# A minibinder against a MobB domain

The surface this binder covers consists of an exposed β-strand, the loop leading into it and a neighbouring helix, with hydrophobic side chains set among charged ones. It belongs to a molybdopterin-guanine dinucleotide biosynthesis protein B (MobB) domain-containing protein from Planctomycetota.

Target sequence: MNSKDVTIITIVGKQNAGKTTLLGDLIPKLKEHGYTVGTLKYNIRKFDIDHDGKDTYKYYHSGADSVALSSQNKVAVIKKTARPLTLHEIIDTHLNDVSIVLVEGYREGDYPRIRITDSLEVESDNELLLIKENPETGRFSEKDINRALDFIKNILKK

Starting binder, 92 residues: GEETLKIKLEARRKDKDPEGRFRISLMVIIFENDDEYSSALAKTFRLKIGESAELPFFDGFVVEVTLLSENRLKARVFQDGKLIQEQILRLN

A model of the two together, with the target as the first chain:
Amino acid sequence: MNSKDVTIITIVGKQNAGKTTLLGDLIPKLKEHGYTVGTLKYNIRKFDIDHDGKDTYKYYHSGADSVALSSQNKVAVIKKTARPLTLHEIIDTHLNDVSIVLVEGYREGDYPRIRITDSLEVESDNELLLIKENPETGRFSEKDINRALDFIKNILKK
Amino acid sequence: GEETLKIKLEARRKDKDPEGRFRISLMVIIFENDDEYSSALAKTFRLKIGESAELPFFDGFVVEVTLLSENRLKARVFQDGKLIQEQILRLN
Repeated sequence: MNSKDVTIITIVGKQNAGKTTLLGDLIPKLKEHGYTVGTLKYNIRKFDIDHDGKDTYKYYHSGADSVALSSQNKVAVIKKTARPLTLHEIIDTHLNDVSIVLVEGYREGDYPRIRITDSLEVESDNELLLIKENPETGRFSEKDINRALDFIKNILKK
Repeated sequence: GEETLKIKLEARRKDKDPEGRFRISLMVIIFENDDEYSSALAKTFRLKIGESAELPFFDGFVVEVTLLSENRLKARVFQDGKLIQEQILRLN
């Protein structure tokens, strides 16, 4: 099998805003260094990315098993699944076209991890970067973003 | 390497695996203020007595650890290839 070597980095933290803010600042830096980047928010309880009033929302809720939207340079697909897919099933099927996948909310396995936290407690064997967000703004300094970038670059050198 | 940087190393021995390697948890903590950490990096190594491993991390730092005995870990911190800190950590 000609599998693509996708590097998986997990992102965890107490507040969703901190993770979104970190990824929003980190992704452009990764792109500047020539990486292709995917993201995955794993095992969320419930989501709809369509809204009432969209055609695909109506088709999905009328019983379609899969719906898709296509434009000249973009595609979106929503599929019903019979069971929760594993991390690797999702990546191998839907995110195999990138070199790096940033995964929010995945705590299993020994993947390299960035944890947004004020605590120095470590309860896993994962290679782990601990960083703090600014408590007043929920943002990260340029230094913190560069440290996250360096962490990922060091993982990629292995 | 700012003169205001303080690097604290913490290590703990966990259980030995069936192959006779000790699980050694290392945390490298960076303080840029006296009171609060700035960032930290953690990794668990699987080492036999006499083995070494490296942990490169941000800002050009590398930590080299060597398991000297079941209770002692030698840690050497380099920045941009220059040794800046060396200590023996007790593992209990």

The binder's third strand pairs with the target strand running from Leu128 to Lys132. On one side, its second strand meets the target loop at Leu120 and Val122; on the other, its fourth strand reaches the helix bearing Arg147.

All structures and binding effects here are computed predictions, not measurements. Each mutant is made from, and compared with, the parent sequence, meaning the best binder so far.

## Isoleucine in place of Thr44

This mutant is predicted to bind about as strongly as the parent sequence. Thr44, on the third strand, rests against the target's Asp125 and hydrogen-bonds to it. Isoleucine keeps the branched shape and the contact but has no hydroxyl, suggesting that the hydrogen bond contributes little.

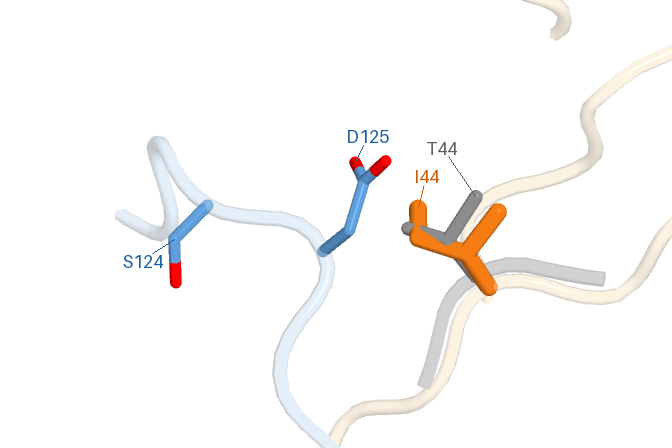
Isoleucine (orange, new) in place of Thr44 (gray, old), with the target's Ser124 and Asp125 in blue. Throughout, dashed lines are the polar contacts of just the one model drawn; the description keeps to bonds found in a majority of the models.

## Asparagine in place of Lys43

The substitution is expected to leave the binder less able to bind. Lys43 lies along the target's Glu127 and forms a salt bridge with it, whereas the shorter, neutral asparagine offers only a hydrogen bond. The ion pair apparently outweighs any repulsion between Lys43 and the target's nearby Lys158.

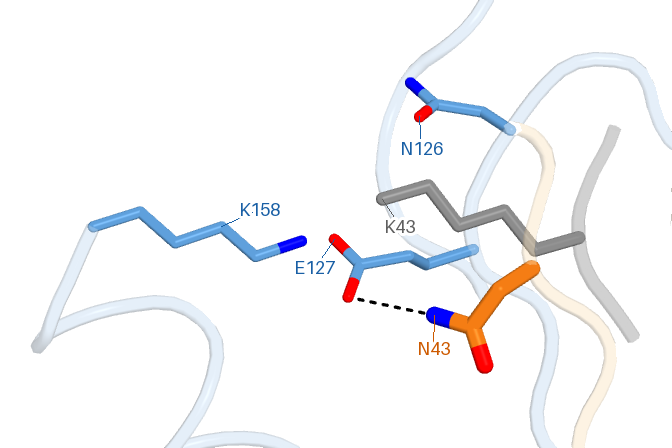
Asparagine in place of Lys43, with the target's Asn126, Glu127 and Lys158.

## Tyrosine in place of Asp59

Next to the parent sequence, this mutant binds worse in the prediction. Asp59, in a binder loop, pairs with the target's Arg147, though it also sits near the like-charged Asp150. Tyrosine merely grazes these two and Lys143. A new contact between the binder's Ser39 and the target's Ile131 seems not to repay the lost salt bridge.

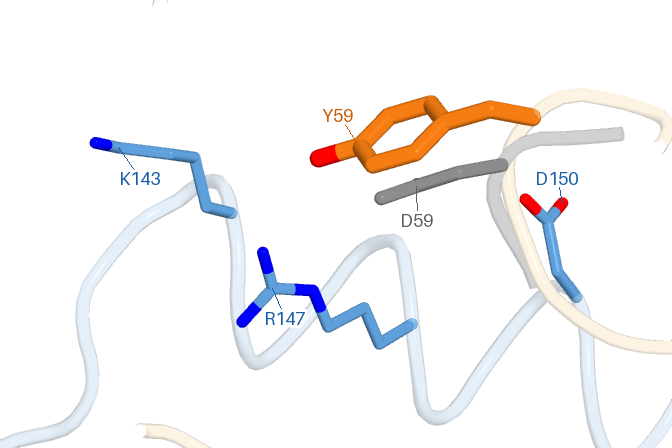
Tyrosine in place of Asp59, with the target's Lys143, Arg147 and Asp150.

## Arginine in place of Lys14, phenylalanine in place of Glu32 and Glu36

Together, these substitutions are predicted to reduce affinity. Arginine preserves the first strand's salt bridge to the target's Asp125. Phe32 gives up the bridges to the target's Lys143 and Arg147, which the binder's Glu3 takes over, and Phe36 trades a bridge to the target's Lys132 for packing against Lys132 and Pro135. Removing acids from a basic surface is a plausible cost, but no single substitution can be blamed.

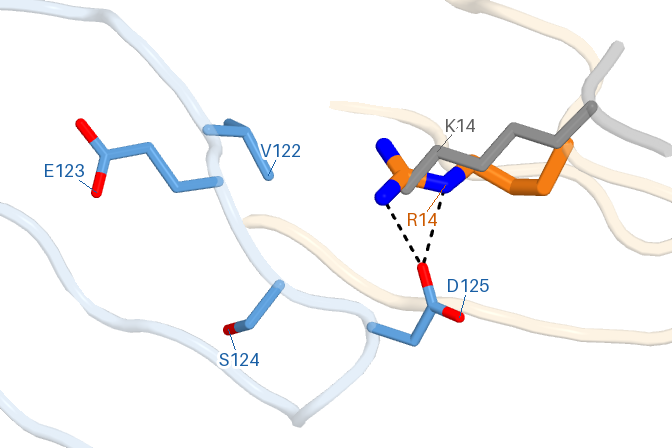
Arginine in place of Lys14, with the target's Val122, Glu123, Ser124 and Asp125.

## Methionine in place of Leu5

Computed binding stays about level. Neither side chain makes a lasting contact with the target from this first-strand position, so exchanging one hydrophobic residue for another has little to disturb.

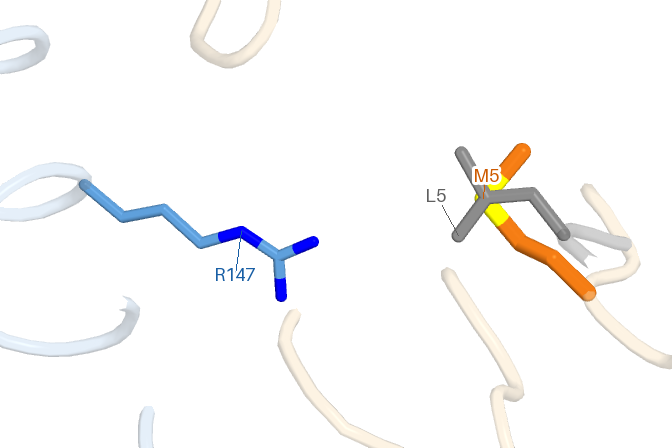
Methionine in place of Leu5, with the target's Arg147.

## Histidine in place of Ser38

The mutant is predicted to bind less strongly than the parent sequence. Ser38, on the third strand, hydrogen-bonds to the target's Arg147; histidine bonds to Asp144 instead. Nearby, the binder's Glu32 loses its bridge to the target's Lys143, and the binder's Tyr37 shifts its hydrogen bond from the backbone of the target's Thr117 to that of Leu130. The larger ring may unsettle its neighbours.

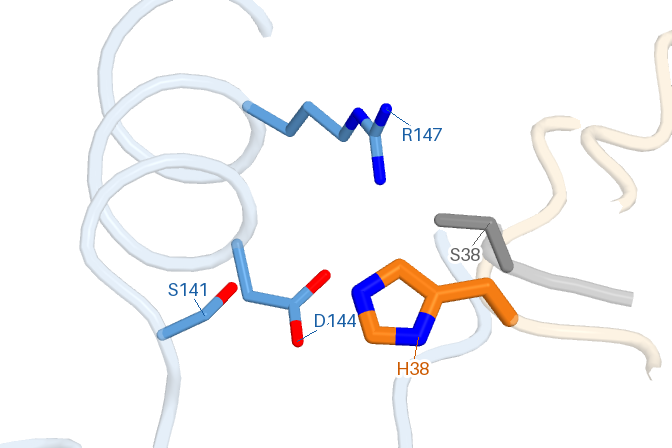
Histidine in place of Ser38, with the target's Ser141, Asp144 and Arg147.

## Valine in place of Tyr37

This substitution is expected to weaken the binder's hold. Tyr37 reaches from the third strand across the target's Asp118, Leu120 and Lys132, with hydrogen bonds to the Thr117 backbone and, through its own backbone, to Lys132. Valine retains only the Leu120 contact and is probably too short to cover this broad patch.

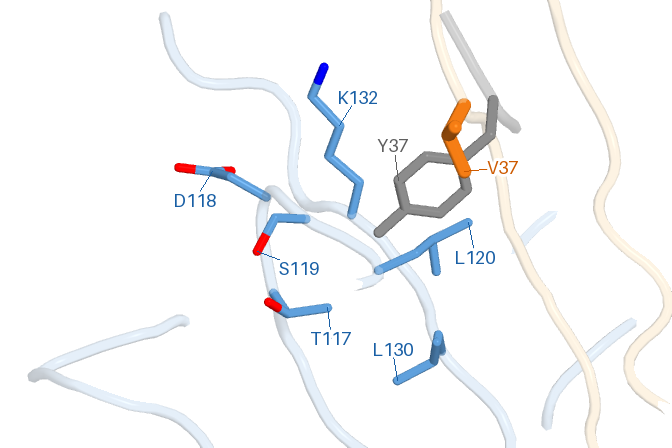
Valine in place of Tyr37, with the target's Thr117 to Leu120, Leu130 and Lys132.

## Isoleucine in place of Ser39

Compared with the parent sequence, this mutant is predicted to bind better. Ser39 offers a hydrogen bond to the target's Arg147. Isoleucine fits between the target's strand and helix, against Leu129, Ile131, Asp144 and Arg147. Burying this largely hydrophobic surface appears to outweigh the polar contacts that lapse, including those from the binder's Ser38 to Arg147 and Glu32 to Lys143. Ile39 joins the parent sequence.

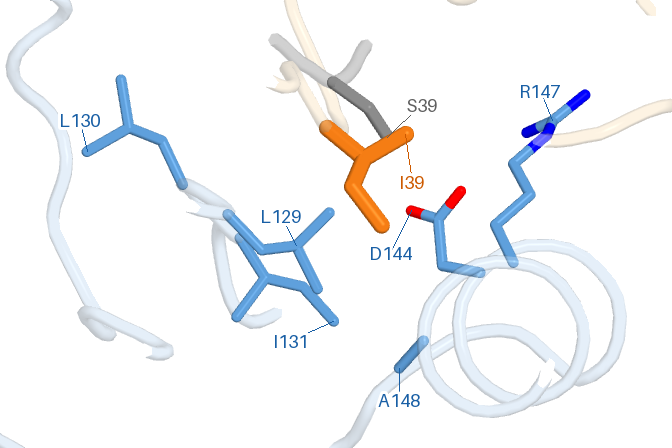
Isoleucine in place of Ser39, with the target's Leu129 to Ile131, Asp144, Arg147 and Ala148.

## Aspartate in place of Phe58

Introducing this substitution sharply reduces predicted affinity. Phe58, on the fourth strand, lies against the target's Leu129 and Arg147. With aspartate, the binder cannot be placed reliably on the target, so its contacts are unknown. A small, charged group is presumably a poor replacement for a ring that shields hydrophobic surface, even with an arginine close by.

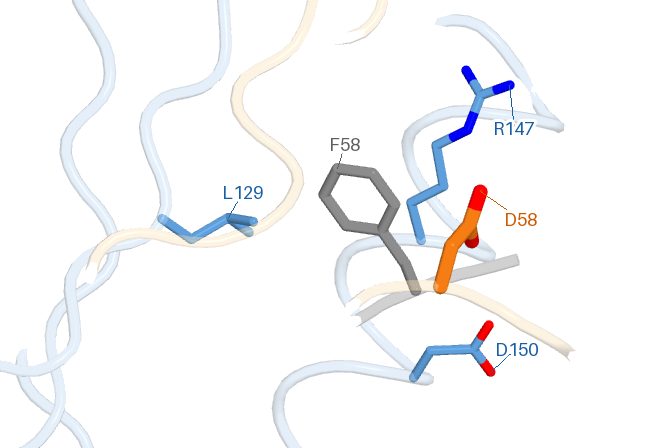
Aspartate in place of Phe58, laid onto the parent's pose, with the target's Leu129, Arg147 and Asp150.

## Phenylalanine in place of Ile29

Modelled binding falls. Both side chains meet the target's Leu120 from the second strand. With phenylalanine, however, the binder's Tyr37 loses its contacts with the target's Thr117 and Asp118, and the binder's Glu36 its bridge to Lys132. The ring may crowd the adjacent strand.

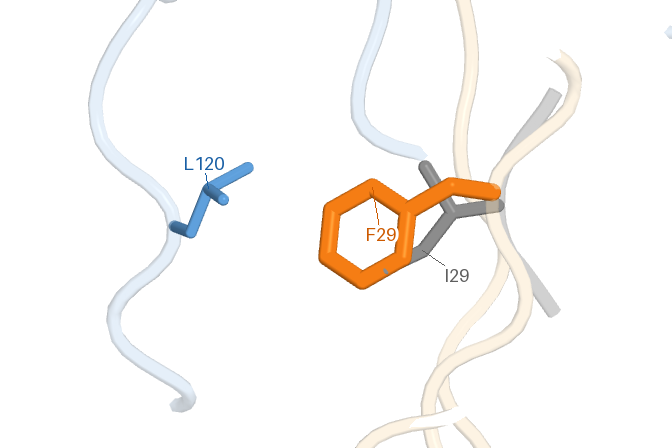
Phenylalanine in place of Ile29, with the target's Leu120.

## Tryptophan in place of Tyr37

This mutant is computed to bind more strongly than the parent sequence. Tryptophan gives up the tyrosine's hydrogen bond to the target's Thr117 but keeps the contacts with Asp118, Leu120, Leu130 and Lys132, and extends the packing to Thr117 and Ser119. Its backbone also regains the bond to Lys132. Taken with the valine result, this suggests that the patch rewards broad coverage. Trp37 is carried forward.

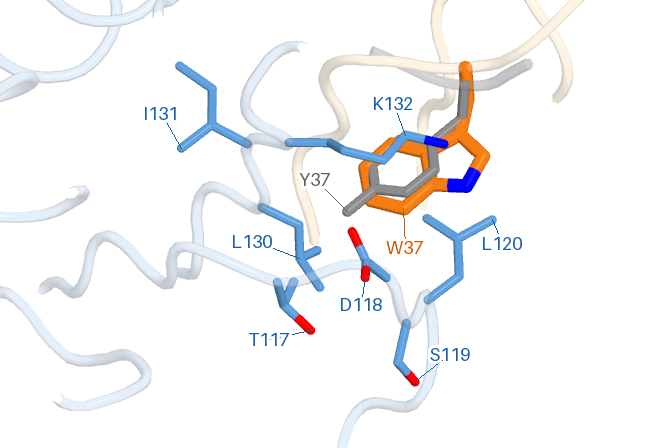
Tryptophan in place of Tyr37, with the target's Thr117 to Leu120 and Leu130 to Lys132.

## Tyrosine in place of Ser38, asparagine in place of Ile39 and Lys43

The combination is expected to leave the binder far less able to bind. Tyr38 trades the serine's hydrogen bond, now made to the target's Asp144, for one to Ser141. Asn39 bonds to the target's Asp144 and Arg147 but abandons Leu129 and Ile131, while Asn43 touches Glu127 without a salt bridge. Lost hydrophobic packing and charge pairing fit the earlier results, though their shares cannot be separated.

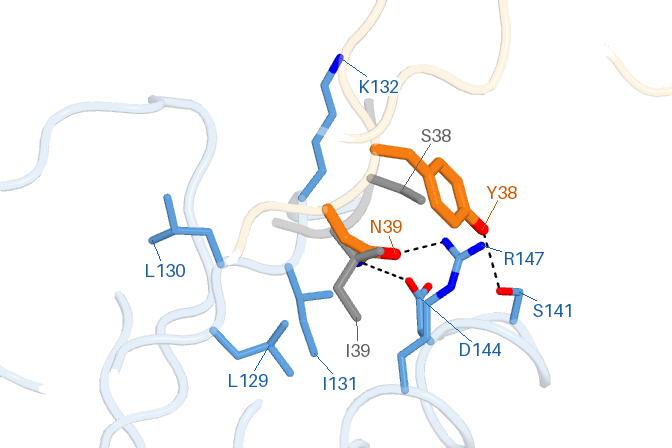
Tyrosine in place of Ser38 and asparagine in place of Ile39, with the target's Leu129 to Lys132, Ser141, Asp144 and Arg147.

## Glutamate in place of Leu5, alanine in place of Ser25, valine in place of Leu41

Against the parent sequence, this mutant binds better in the prediction. Where leucine only brushed the target's Arg147, Glu5 forms salt bridges with Lys143 and Arg147, as the binder's Glu32 loses its own to Arg147. Position 25, on the second strand, stays clear of the target. Val41 sits more lightly than leucine against the target's Leu129 and Phe151. The gain cannot be assigned to any one substitution, and all three enter the parent sequence.

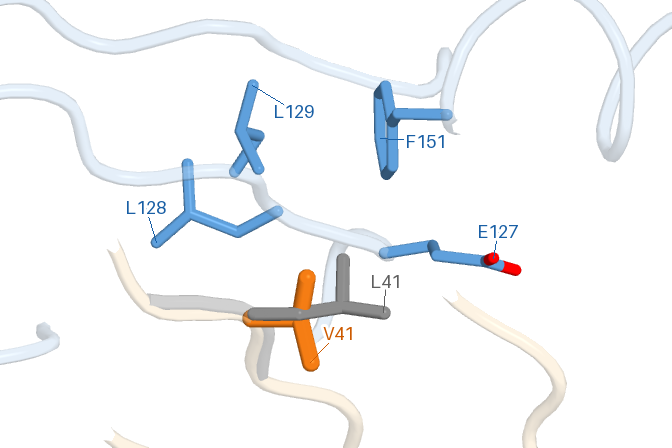
Valine in place of Leu41, with the target's Glu127 to Leu129 and Phe151.

## Tyrosine in place of Glu5

This substitution is predicted to leave affinity about the same. Tyrosine makes no persistent contact, so the bridges to the target's Lys143 and Arg147 disappear, but the binder's Glu32 pairs with Arg147 again. The two acids may stand in for each other, and Glu5 alone is unlikely to explain the preceding gain.

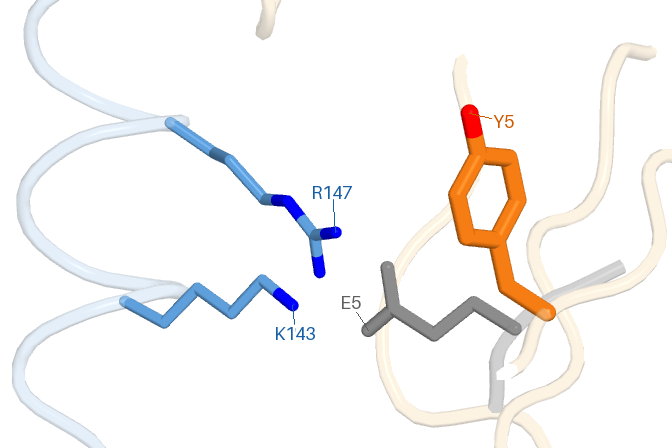
Tyrosine in place of Glu5, with the target's Lys143 and Arg147.

## Leucine in place of Glu5 and Ile29, alanine in place of Val41

Predicted binding drops. Leu5 forfeits the salt bridges, with the binder's Glu32 again engaging the target's Arg147. Leu29 still meets the target's Leu120, while Ala41 no longer reaches Leu129 or Phe151. Since Glu5 is replaceable by tyrosine, suspicion falls on positions 29 and 41, but neither is isolated.

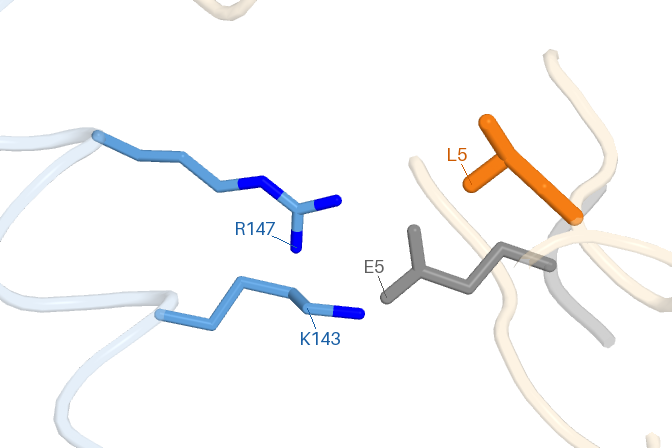
Leucine in place of Glu5, with the target's Lys143 and Arg147.

## Threonine in place of Ser38

The mutant is computed to bind about as strongly as the parent sequence. Threonine keeps the backbone pairing with the target's Lys132 and loses the serine's hydrogen bond to Asp144. That bond seems dispensable, and the contrast with histidine suggests that small size matters more.

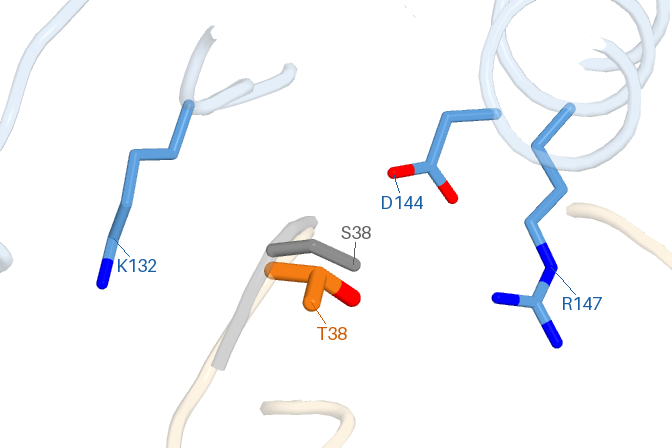
Threonine in place of Ser38, with the target's Lys132, Asp144 and Arg147.

## Tyrosine in place of Ile29

This substitution is expected to make the binder less able to bind. Tyrosine touches the target's Leu120 as isoleucine does, and the binder's Arg46 even gains a bridge to the target's Asp125, so the contacts do not explain the loss. As with phenylalanine, an aromatic ring may simply fit poorly here.

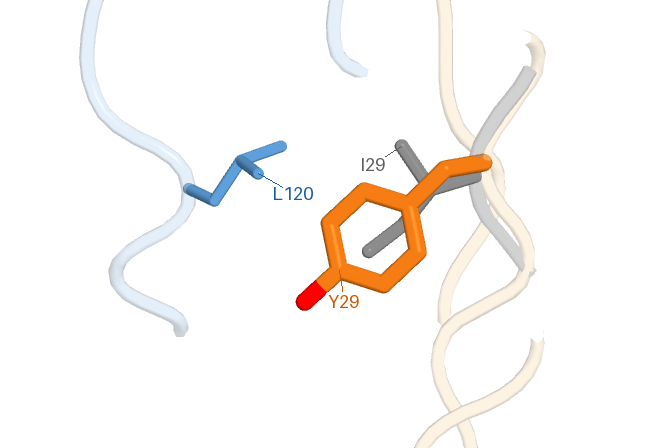
Tyrosine in place of Ile29, with the target's Leu120.

## What this surface asks of a binder

The best design carries Glu5, Ala25, Trp37, Ile39 and Val41. It is predicted to bind far better than the starting binder, through a confidently modelled interface.

Final binder: GEETEKIKLEARRKDKDPEGRFRIALMVIIFENDDEWSIAVAKTFRLKIGESAELPFFDGFVVEVTLLSENRLKARVFQDGKLIQEQILRLN

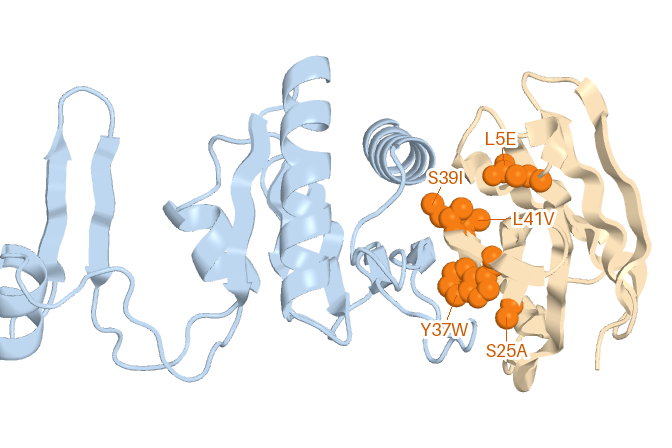
The whole final complex, with the target in pale blue, the binder in pale orange and the side chains that differ from the start as orange spheres.

The modelled interface rests on strand pairing, with the backbones of binder residues 38, 40 and 42 bonded to the target's Lys132, Leu130 and Leu128. Around this, the predictions favor a large aromatic side chain at binder position 37 to cover the Thr117 to Leu120 loop, a branched hydrophobic one at 39 against Leu129 and Ile131, and phenylalanine at 58 over Leu129 and Arg147. Isoleucine suits position 29, and a small residue suits 38.

At the margins, they favor complementary charge: lysine at 43 for the target's Glu127 and aspartate at 59 for Arg147. The binder's Lys14 and Arg23 pair with Asp125, though neither is tested alone. Positions 5 and 44 tolerate some change.

The predictions argue against shrinking position 37, making 39 polar, putting an acid at 58, placing rings at 29 or 38, and giving up the salt bridges at 43 and 59.